Q: The target is a bacterial nucleotidyltransferase domain-containing protein: MPKATPKFDFTRIDRRTARVTPALIAAVRDRIIEHLRPEKIILFGSRAKGRATPASDIDLMLVLNNNHPLSGVKQRDRFGAVLDLFRYRSFGLDAIVLTDAEVEKIRRENEGEWDLMLEILEEGKIIYDNCQSENKRAPSTTRARMVSQG

The starting design is an 88-residue minibinder: SDEDLSEEERERLFAEDFERFMRIARKMAEEAKARGEKGLRGGIPFDPNNERFKRFVFRQFIRLQGRAPDDEFALREAQRNWDALRRQ

Structure prediction before any mutation:
Amino acid sequence: MPKATPKFDFTRIDRRTARVTPALIAAVRDRIIEHLRPEKIILFGSRAKGRATPASDIDLMLVLNNNHPLSGVKQRDRFGAVLDLFRYRSFGLDAIVLTDAEVEKIRRENEGEWDLMLEILEEGKIIYDNCQSENKRAPSTTRARMVSQG
Amino acid sequence: SDEDLSEEERERLFAEDFERFMRIARKMAEEAKARGEKGLRGGIPFDPNNERFKRFVFRQFIRLQGRAPDDEFALREAQRNWDALRRQ
């Protein structure tokens, strides 16, 4: 039985949560999953490279399904939706939110140049992947995924 | 929506978005340099004083904003905010 995870109340001011810990990152991840249902969450920046201090920001990329409610709004509003989950946070938080289609477009159009989004996608640390968390018994067939495409 | 905002409000929001993007972009460029990445294709260094590097950064930001690469408002405001951040 895992030990109880510390509870964080992101809806009220907590002046004692000044430092970012692995437990806080897990709590941030879990709240994002619960409220936004992304396909993937990628940690990037110094925390992904093992060079973070307790004062370092949490830098996240979310990848959304193409039919997600946030797919049709601007980056600022997507970022705002993430920040609204942590209204009284005492830690630095940045987020970039892309859709699967936007990721595919970036990859297709890149001709081998360094690209900020590709850097995050390729070098970041995946801390949540909906595909891996839902079904680990047998691989899905490629045909099934094509049929479910809207 | 941005269409309902005054020009001053649109400029302020753009500046906030640009500053956040630059914070992220600097971190990621520094990490790439630390791994031995020499720069962008075509010999463009990771150097804020290089004009081609600046234009590349603008394109990354403008794309993230969902704007056309030749969007006049975005290009003008990106230059204004780049200059302001460099003075700090």
């Amino acid at each position: 039985m895992p030990k109880a995870t510390p509870k964080f109340d992101f809806t009220r001011i907590d002046r004692r949560t000044a430092r970012v810990t692995p437990a806080l990152i897990a709590a941030v991840r879990d709240r994002i999953i619960e409220h936004l249902r992304p396909e993937k969450i990628i940690l990037f920046g110094s925390r992904a490279k093992g060079r973070a201090t307790p004062a370092s920001d949490i830098d996240l990329m979310l990848v959304l399904n193409n039919n997600h409610p946030l797919s049709g709004v601007k980056q600022r509003d997507r970022f705002g939706a993430v920040l609204d989950l942590f209204r009284y946070r005492s830690f630095g938080l940045d987020a970039i939110v892309l859709t699967d289609a936007e990721v595919e477009k970036i990859r297709r159009e890149n001709e081998g140049e360094w690209d900020l989004m590709l850097e995050i996608l390729e070098e970041g640390k995946i801390i949540y992947d909906n595909c891996q968390s839902e079904n680990k018994r047998a691989p899905s067939t490629t045909r099934a995924r094509m049929v479910s495409q809207g | 929506s941005d269409e309902d905002l005054s020009e001053e409000e649109r400029e302020r929001l753009f500046a906030e978005d640009f500053e956040r993007f630059m914070r992220i972009a600097r971190k990621m460029a520094e990490e790439a340099k630390a791994r031995g990445e020499k720069g962008l294709r075509g010999g463009i260094p990771f150097d804020p004083n290089n004009e081609r590097f600046k234009r590349f950064v603008f394109r990354q930001f403008i794309r993230l904003q969902g704007r056309a690469p030749d969007d006049e408002f975005a290009l003008r405001e990106a230059q204004r905010n780049w200059d302001a951040l460099r003075r700090q």

What is the site like?

A: The target offers a hydrophobic patch, including Phe44, Ile96, Trp114 and Leu116, among acidic residues such as Asp94, Asp115 and Glu119 and basic ones such as Arg51 and Arg76. All structures and binding effects here are computed and would need experimental confirmation. Each candidate mutates the baseline, the best binder so far.

Q: Take arginine 20 to glutamate with arginine 59 to histidine. Arg20 rests on target Phe79 and hydrogen-bonds to the backbone of target Ala95, while Arg59 grazes target Glu113. Is the predicted effect on affinity positive, negative or null?

A: Strongly negative. The candidate cannot be placed reliably on the target. Repulsion between Glu20 and target Asp94 is plausible, but either mutation could be responsible.

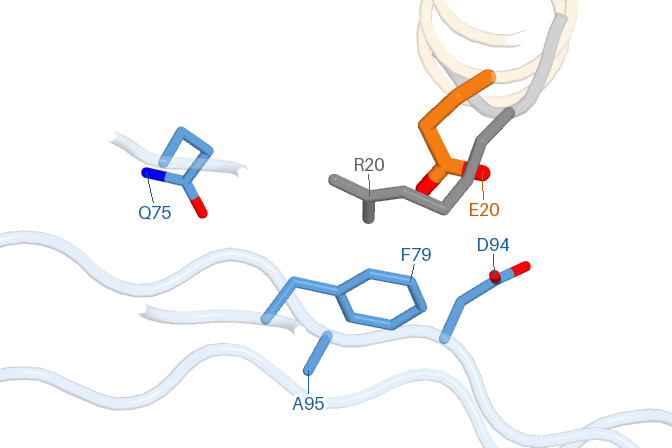
Arginine 20 to glutamate, overlaid on the earlier pose, with the old side chain gray, the new one orange and target residues, including Phe79, Asp94 and Ala95, blue. Here and below, any dashes link polar atoms that lie close in one sampled model; only those that persist from model to model count as bonds in the text.

Q: What about arginine 41 to lysine with arginine 63 to leucine? Arg41 skims target Gly112 and Glu113; Arg63 lies against target Ile106 and forms a salt bridge with Asp115. Is modelled binding tighter or looser?

A: Much looser. Lys41 meets target Glu113, Leu63 only brushes target Glu109, and the binder shifts, losing contacts at its Gln60 and Leu64. The missing salt bridge may have anchored that second helix.

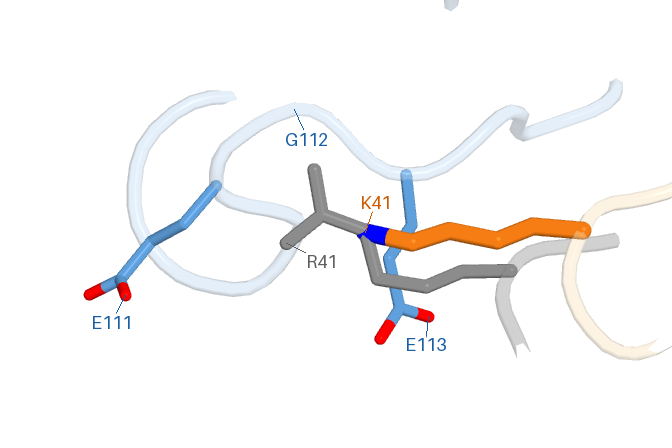
Arginine 41 to lysine, near target Glu111, Gly112 and Glu113.

Q: Met28, in the binder's first helix, nestles against target Phe44, Leu116, Glu119 and Ile120. Briefly: methionine 28 to glutamate and binding?

A: Little predicted effect, so the baseline stays. Glu28 leaves target Phe44 and sits near the like-charged Glu119, but a hydrogen bond to the target's Gly45 backbone may compensate.

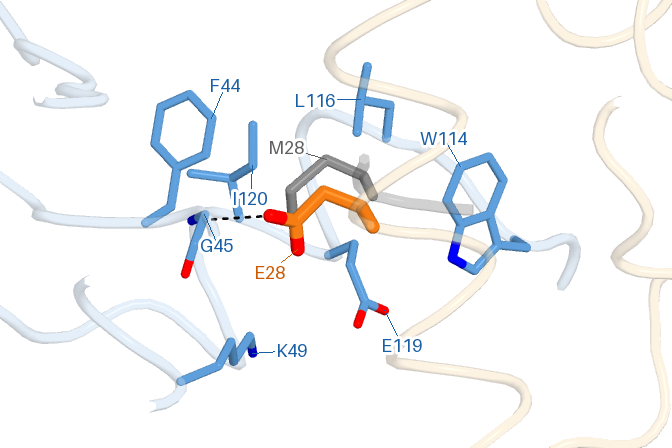
Methionine 28 to glutamate, among target Phe44, Gly45, Leu116 and Glu119.

Q: Consider leucine 13 to valine with alanine 25 to proline. Leu13 leans on target Arg76, and Ala25 just reaches target Leu116. Where does this candidate land relative to the baseline?

A: Below it, in the predictions. Val13 keeps its contact, Pro25 has no stable partner, and binder Met28 loses target Phe44 and Ile120. Proline may distort the first helix.

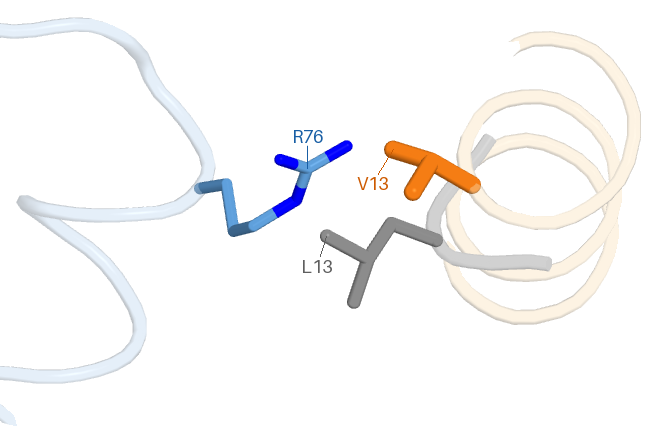
Leucine 13 to valine, beside target Arg76.

Q: Does alanine 25 to valine alone, at that same light contact with target Leu116, strengthen the binder's hold?

A: Yes, predicted binding strengthens, and this becomes the baseline. Val25 still only grazes Leu116, so its own contacts don't explain the gain. Elsewhere, binder Ala34 meets target Arg51, and binder Arg41 pairs with target Glu123.

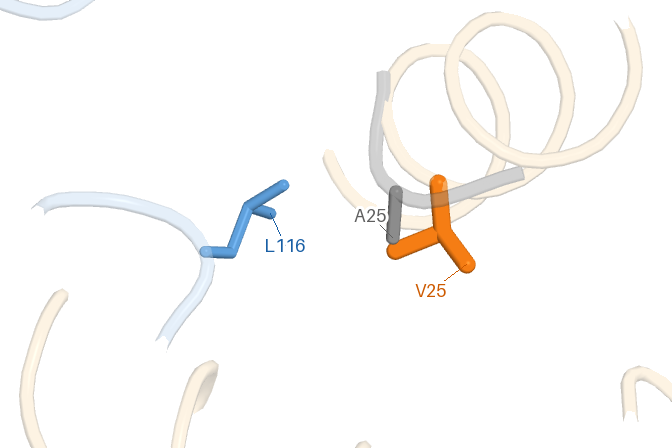
Alanine 25 to valine, beside target Leu116.

Q: Now isoleucine 24 to arginine with glutamine 60 to asparagine. Ile24 sits against target Phe44 and Ile96; Gln60 hydrogen-bonds to target Asp115 and the Leu116 backbone. Does this raise, lower or preserve predicted binding?

A: It lowers it sharply. Arg24 pairs with target Asp94 but leaves Phe44, and binder Arg23 loses its own bridge to Asp94. Asn60 keeps only the backbone bond. A charge on the hydrophobic patch and a shorter amide could both hurt.

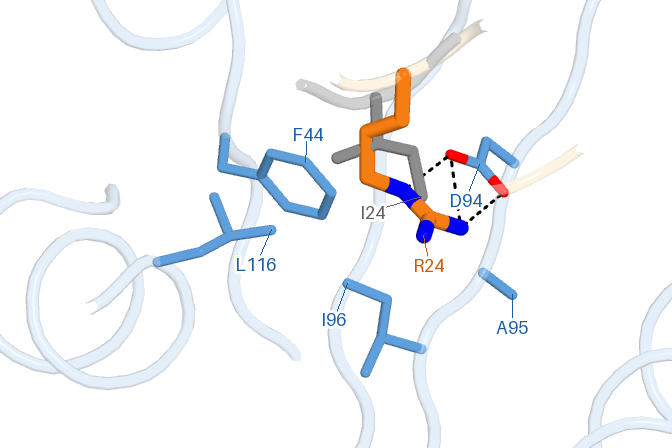
Isoleucine 24 to arginine, near target Phe44, Asp94 and Ile96.

Q: Arginine 63 to asparagine with leucine 64 to threonine changes the residue touching target Ile106 and Asp115 and its neighbour on target Gln75. Is the effect positive, negative or null?

A: Negative, by a wide computed margin. Asn63 and Thr64 merely skim target Lys105 and Gln75, respectively. Both seem too short to replace the original contacts.

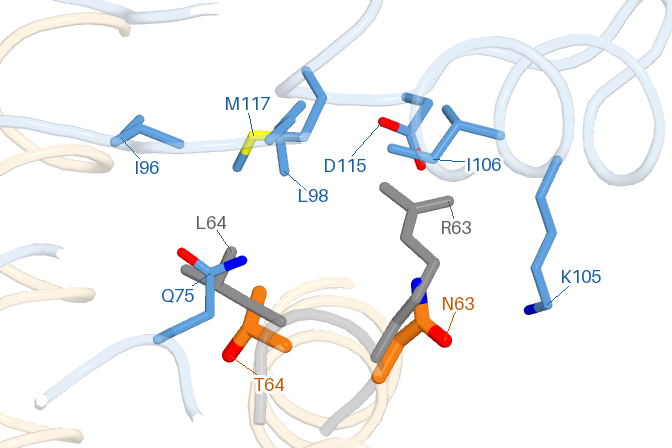
Arginine 63 to asparagine and leucine 64 to threonine, near target Gln75, Lys105, Ile106 and Asp115.

Q: How about phenylalanine 14 to tyrosine with aspartate 17 to histidine? Phe14 brushes target Arg76, and Asp17 forms a salt bridge with it. Tighter or looser?

A: Far looser, by prediction. Tyr14 makes no lasting contact, and His17 touches Arg76 without the bridge. Losing that charge pair is a likely cost, though it isn't isolated.

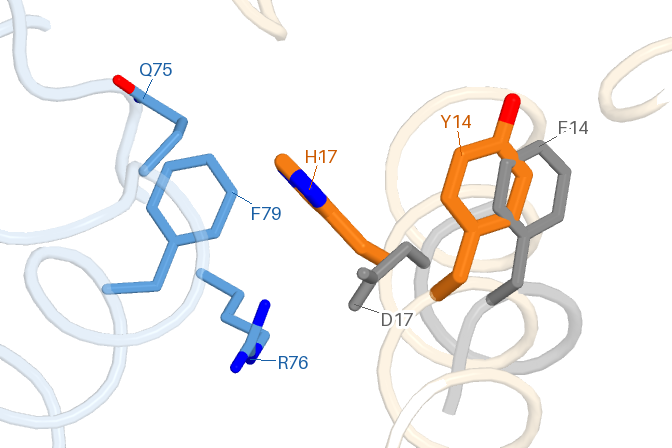
Aspartate 17 to histidine and phenylalanine 14 to tyrosine, near target Gln75, Arg76 and Phe79.

Q: Binder Arg20 contacts target Phe79 and Ala95, while binder Lys27 bridges to target Asp57, Asp59 and Asp94. Briefly: arginine 20 to methionine plus lysine 27 to threonine?

A: Predicted binding hardly changes, and neither is kept. Met20 lies against target Phe79 and Asp94, and Thr27 against target Gly45. Binder Glu31 gains a hydrogen bond to the target's Ser46 backbone. These contacts may offset the lost bridges.

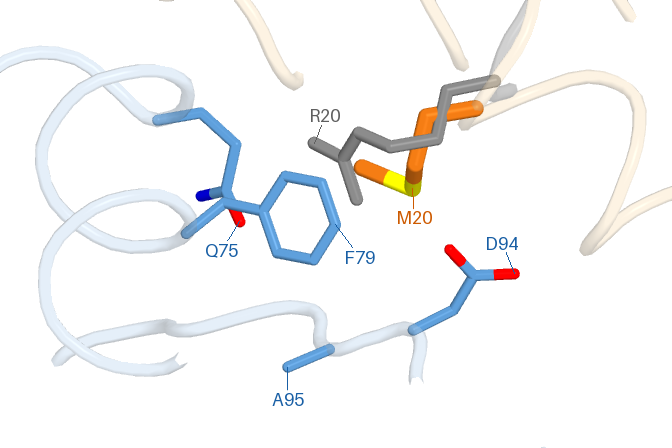
Arginine 20 to methionine, near target Phe79, Asp94 and Ala95.

Q: Take alanine 32 to arginine with leucine 40 to serine. Ala32 has no consistent partner, and Leu40, in a loop, rests on target Trp114. Where does this land?

A: Above the baseline in predicted binding, so both carry forward. Arg32 forms a salt bridge with target Glu119, while Ser40 scarcely reaches Trp114. The new charge pair plausibly outweighs the lost packing, but the mutations aren't separated.

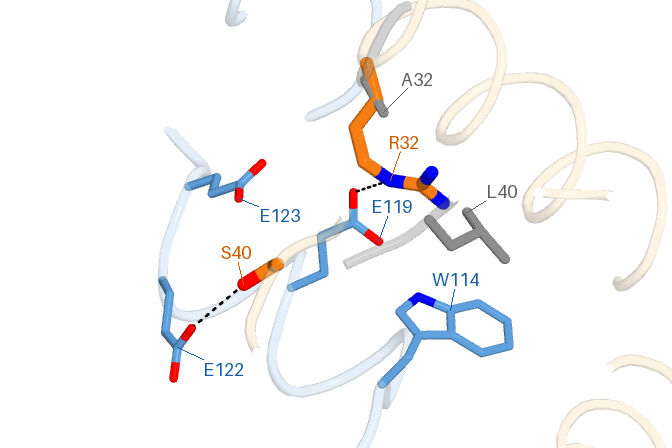
Leucine 40 to serine and alanine 32 to arginine, with the old binder overlaid on the new pose, near target Trp114 and Glu119.

Q: Does arginine 20 to aspartate with glutamate 31 to tyrosine strengthen the hold? Arg20 now also pairs with target Asp94; Glu31 touches target Gly45 and Ser46 and pairs with Arg51.

A: No, modelled binding weakens. Asp20 only grazes target Phe79. Tyr31 spreads over target Ser46, Lys49 and Arg51, trading its salt bridge for a backbone hydrogen bond. Again, an acid at binder position 20 may sit poorly near Asp94.

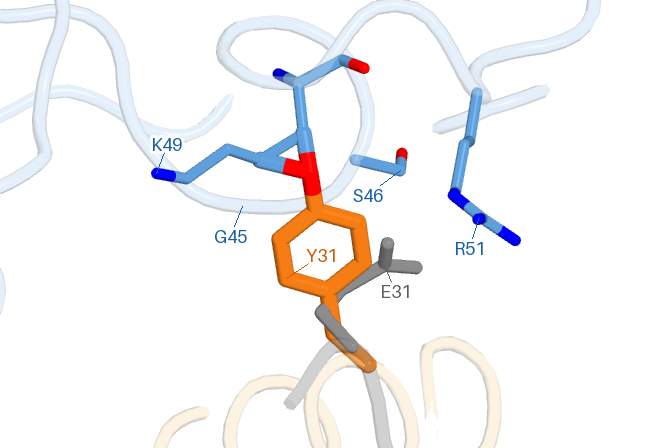
Glutamate 31 to tyrosine, near target Ser46, Lys49 and Arg51.

Q: Binder Gln60 lies against target Trp114 and Asp115 and hydrogen-bonds to the target backbone at Trp114 and Leu116. Does glutamine 60 to asparagine, by itself, raise, lower or preserve binding?

A: It lowers predicted binding. Asn60 retains only the Leu116 bond. The amide is the same but the side chain is one carbon shorter, which suggests that reach matters here.

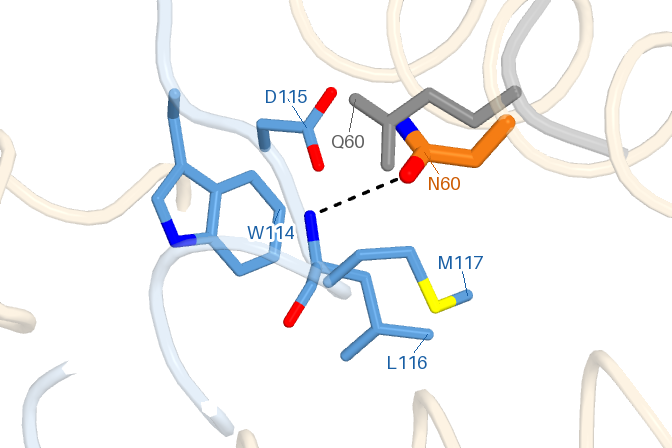
Glutamine 60 to asparagine, beside target Trp114, Asp115 and Leu116.

Q: Next is lysine 27 to glycine with leucine 64 to methionine. Lys27 pairs with target Asp57 and Asp59, and Leu64 touches target Gln75. Positive, negative or null?

A: The prediction is strongly negative. Gly27 loses those contacts, while Met64 keeps Gln75. Since the Thr27 candidate copes without the bridges, glycine's tendency to loosen helices, or methionine's different shape, may matter more.

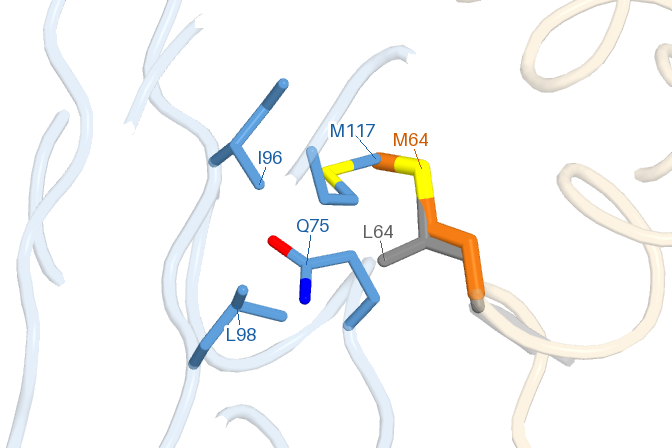
Leucine 64 to methionine, near target Gln75, Ile96, Leu98 and Met117.

Q: With arginine 63 to tryptophan alone, at the contact with target Ile106 and Asp115, is binding tighter or looser?

A: It is expected to be much looser, and no dependable binding position emerges. Leucine, asparagine and tryptophan all lack arginine's positive charge, so pairing with Asp115 probably matters.

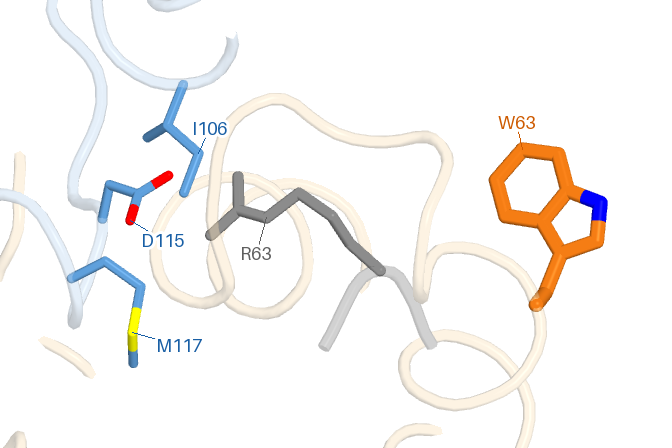
Arginine 63 to tryptophan, overlaid on the earlier pose, near target Ile106, Asp115 and Met117.

Q: Binder Phe21 leans on target Leu116, and binder Gln60 grips the nearby target backbone. Briefly: phenylalanine 21 to tyrosine plus glutamine 60 to arginine?

A: That impairs predicted binding. Tyr21 keeps its contact. Arg60 gives up the backbone bonds and takes target Ile106 and Asp115 from binder Arg63, which turns to target Glu109. The arginines appear to compete.

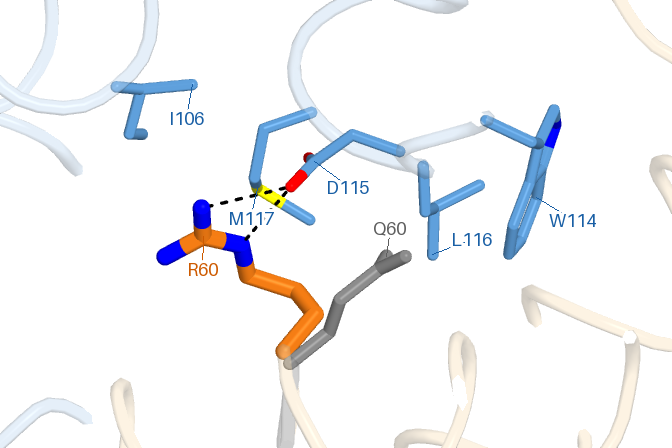
Glutamine 60 to arginine, near target Ile106, Asp115 and Met117.

Q: Where does arginine 32 to histidine with leucine 64 to lysine land? Arg32 bridges to target Glu119, and Leu64 sits against target Gln75.

A: Far below the baseline, as modelled. His32 holds Glu119 with a hydrogen bond instead of a salt bridge. Lys64 touches target Gln75 and Met117, where its charge may be costly among hydrophobic neighbours.

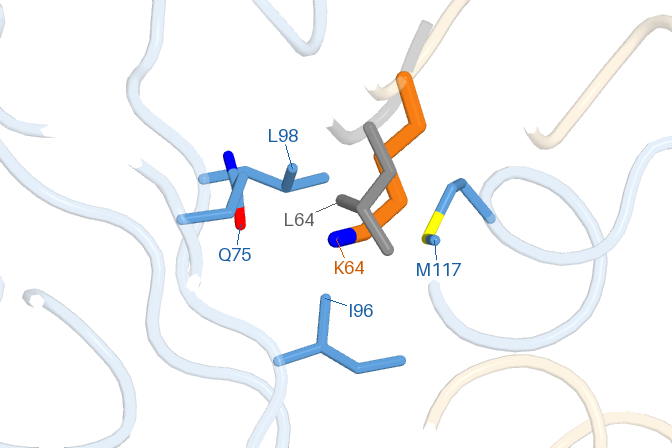
Leucine 64 to lysine, near target Gln75, Ile96, Leu98 and Met117.

Q: Does valine 25 to serine with leucine 64 to glutamine strengthen the hold? Val25 now rests on target Trp114, and Leu64 still on target Gln75.

A: No, predicted binding gets weaker. Ser25 leaves Trp114 and just brushes target Leu116, while Gln64 keeps Gln75. Both mutations replace nonpolar surface with polar groups, which probably suit this patch less well.

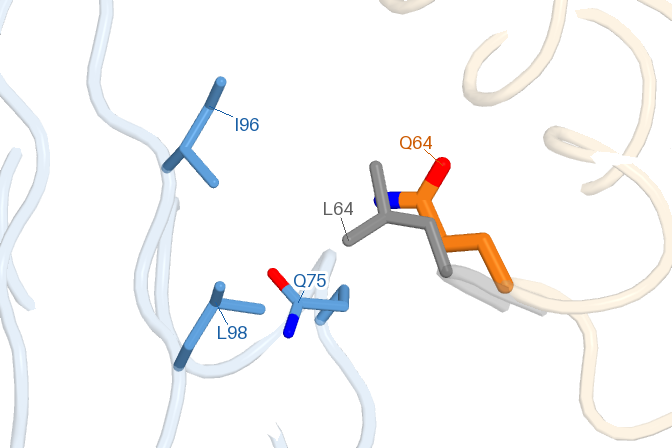
Leucine 64 to glutamine, near target Gln75, Ile96 and Leu98.

Q: Consider aspartate 2 to tyrosine with phenylalanine 56 to leucine. Asp2 pairs with target Lys74, and Phe56 lies against target Glu113 and Trp114. Is binding raised, lowered or preserved?

A: Raised, in the prediction, making this the baseline. Tyr2 has no persistent contact, and Leu56 keeps the same partners. Leucine might fit more comfortably, but the contacts don't explain the gain.

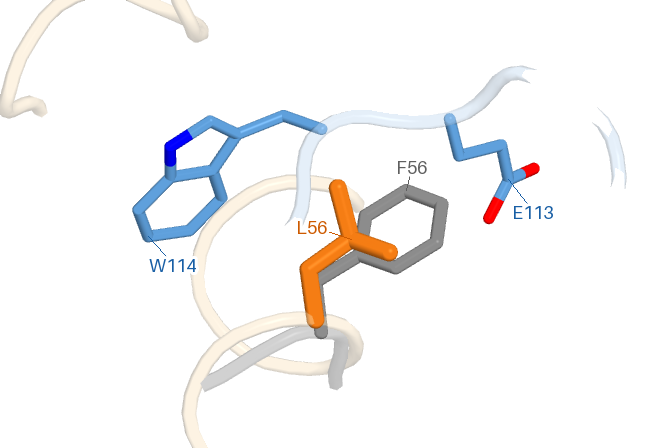
Phenylalanine 56 to leucine, beside target Glu113 and Trp114.

Q: And alanine 34 to glutamine with isoleucine 44 to valine? Ala34 touches target Arg51, and Ile44 target Trp114. Positive, negative or null?

A: Roughly null, as computed, so neither is kept. Gln34 only skims Arg51, and Val44 stays against Trp114, suggesting some tolerance at both positions.

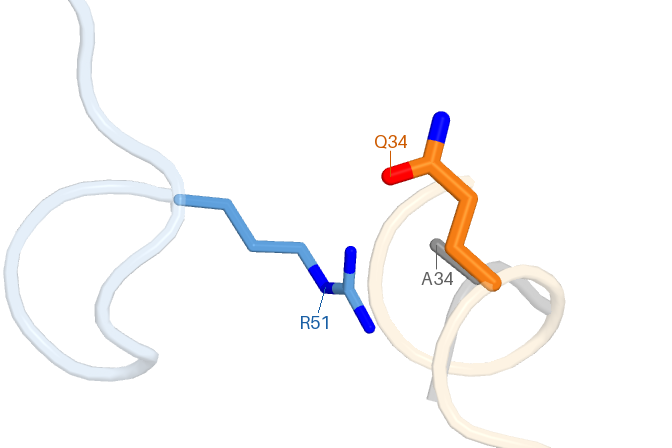
Alanine 34 to glutamine, beside target Arg51.

Q: Which design is best overall?

A: The one combining aspartate 2 to tyrosine, alanine 25 to valine, alanine 32 to arginine, leucine 40 to serine and phenylalanine 56 to leucine. It is predicted to bind far better than the start, with a confidently modelled interface.

Its sequence is: SYEDLSEEERERLFAEDFERFMRIVRKMAEERKARGEKGSRGGIPFDPNNERFKRLVFRQFIRLQGRAPDDEFALREAQRNWDALRRQ

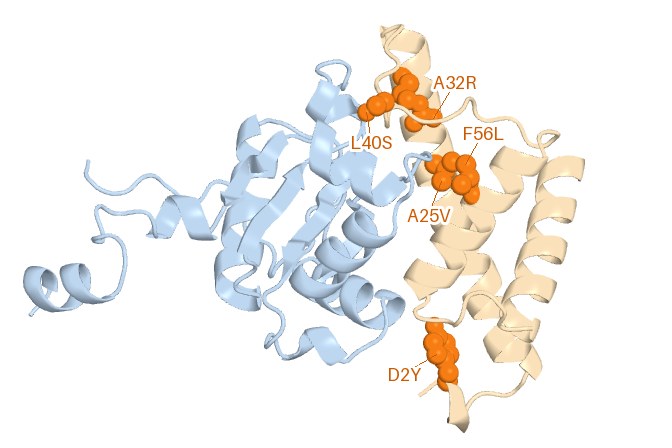
The final complex, with the target pale blue, the binder pale orange and side chains that differ from the start as orange spheres.

Q: So what does this target want from a binder?

A: The predictions favor a nonpolar centre. Binder Phe21, Ile24 and Met28 together cover target Phe44, Ile96 and Leu116, while binder Val25, Ile44, Phe53, Leu56 and Val57 surround target Trp114.

The clearest individual preferences are in the binder's second helix: Gln60, long enough to hydrogen-bond to the target backbone, and Arg63, positively charged opposite target Asp115. Paired mutations also point toward leucine at 64 and matching charges around the rim, with binder Asp17 facing target Arg76 and binder Arg32 facing target Glu119.

The predictions argue against shortening Gln60 or removing Arg63's charge. Less certainly, because the mutations come in pairs, they disfavor an acid at binder position 20, arginine at 24 or 60, polar residues at 64, and proline or glycine within the first helix.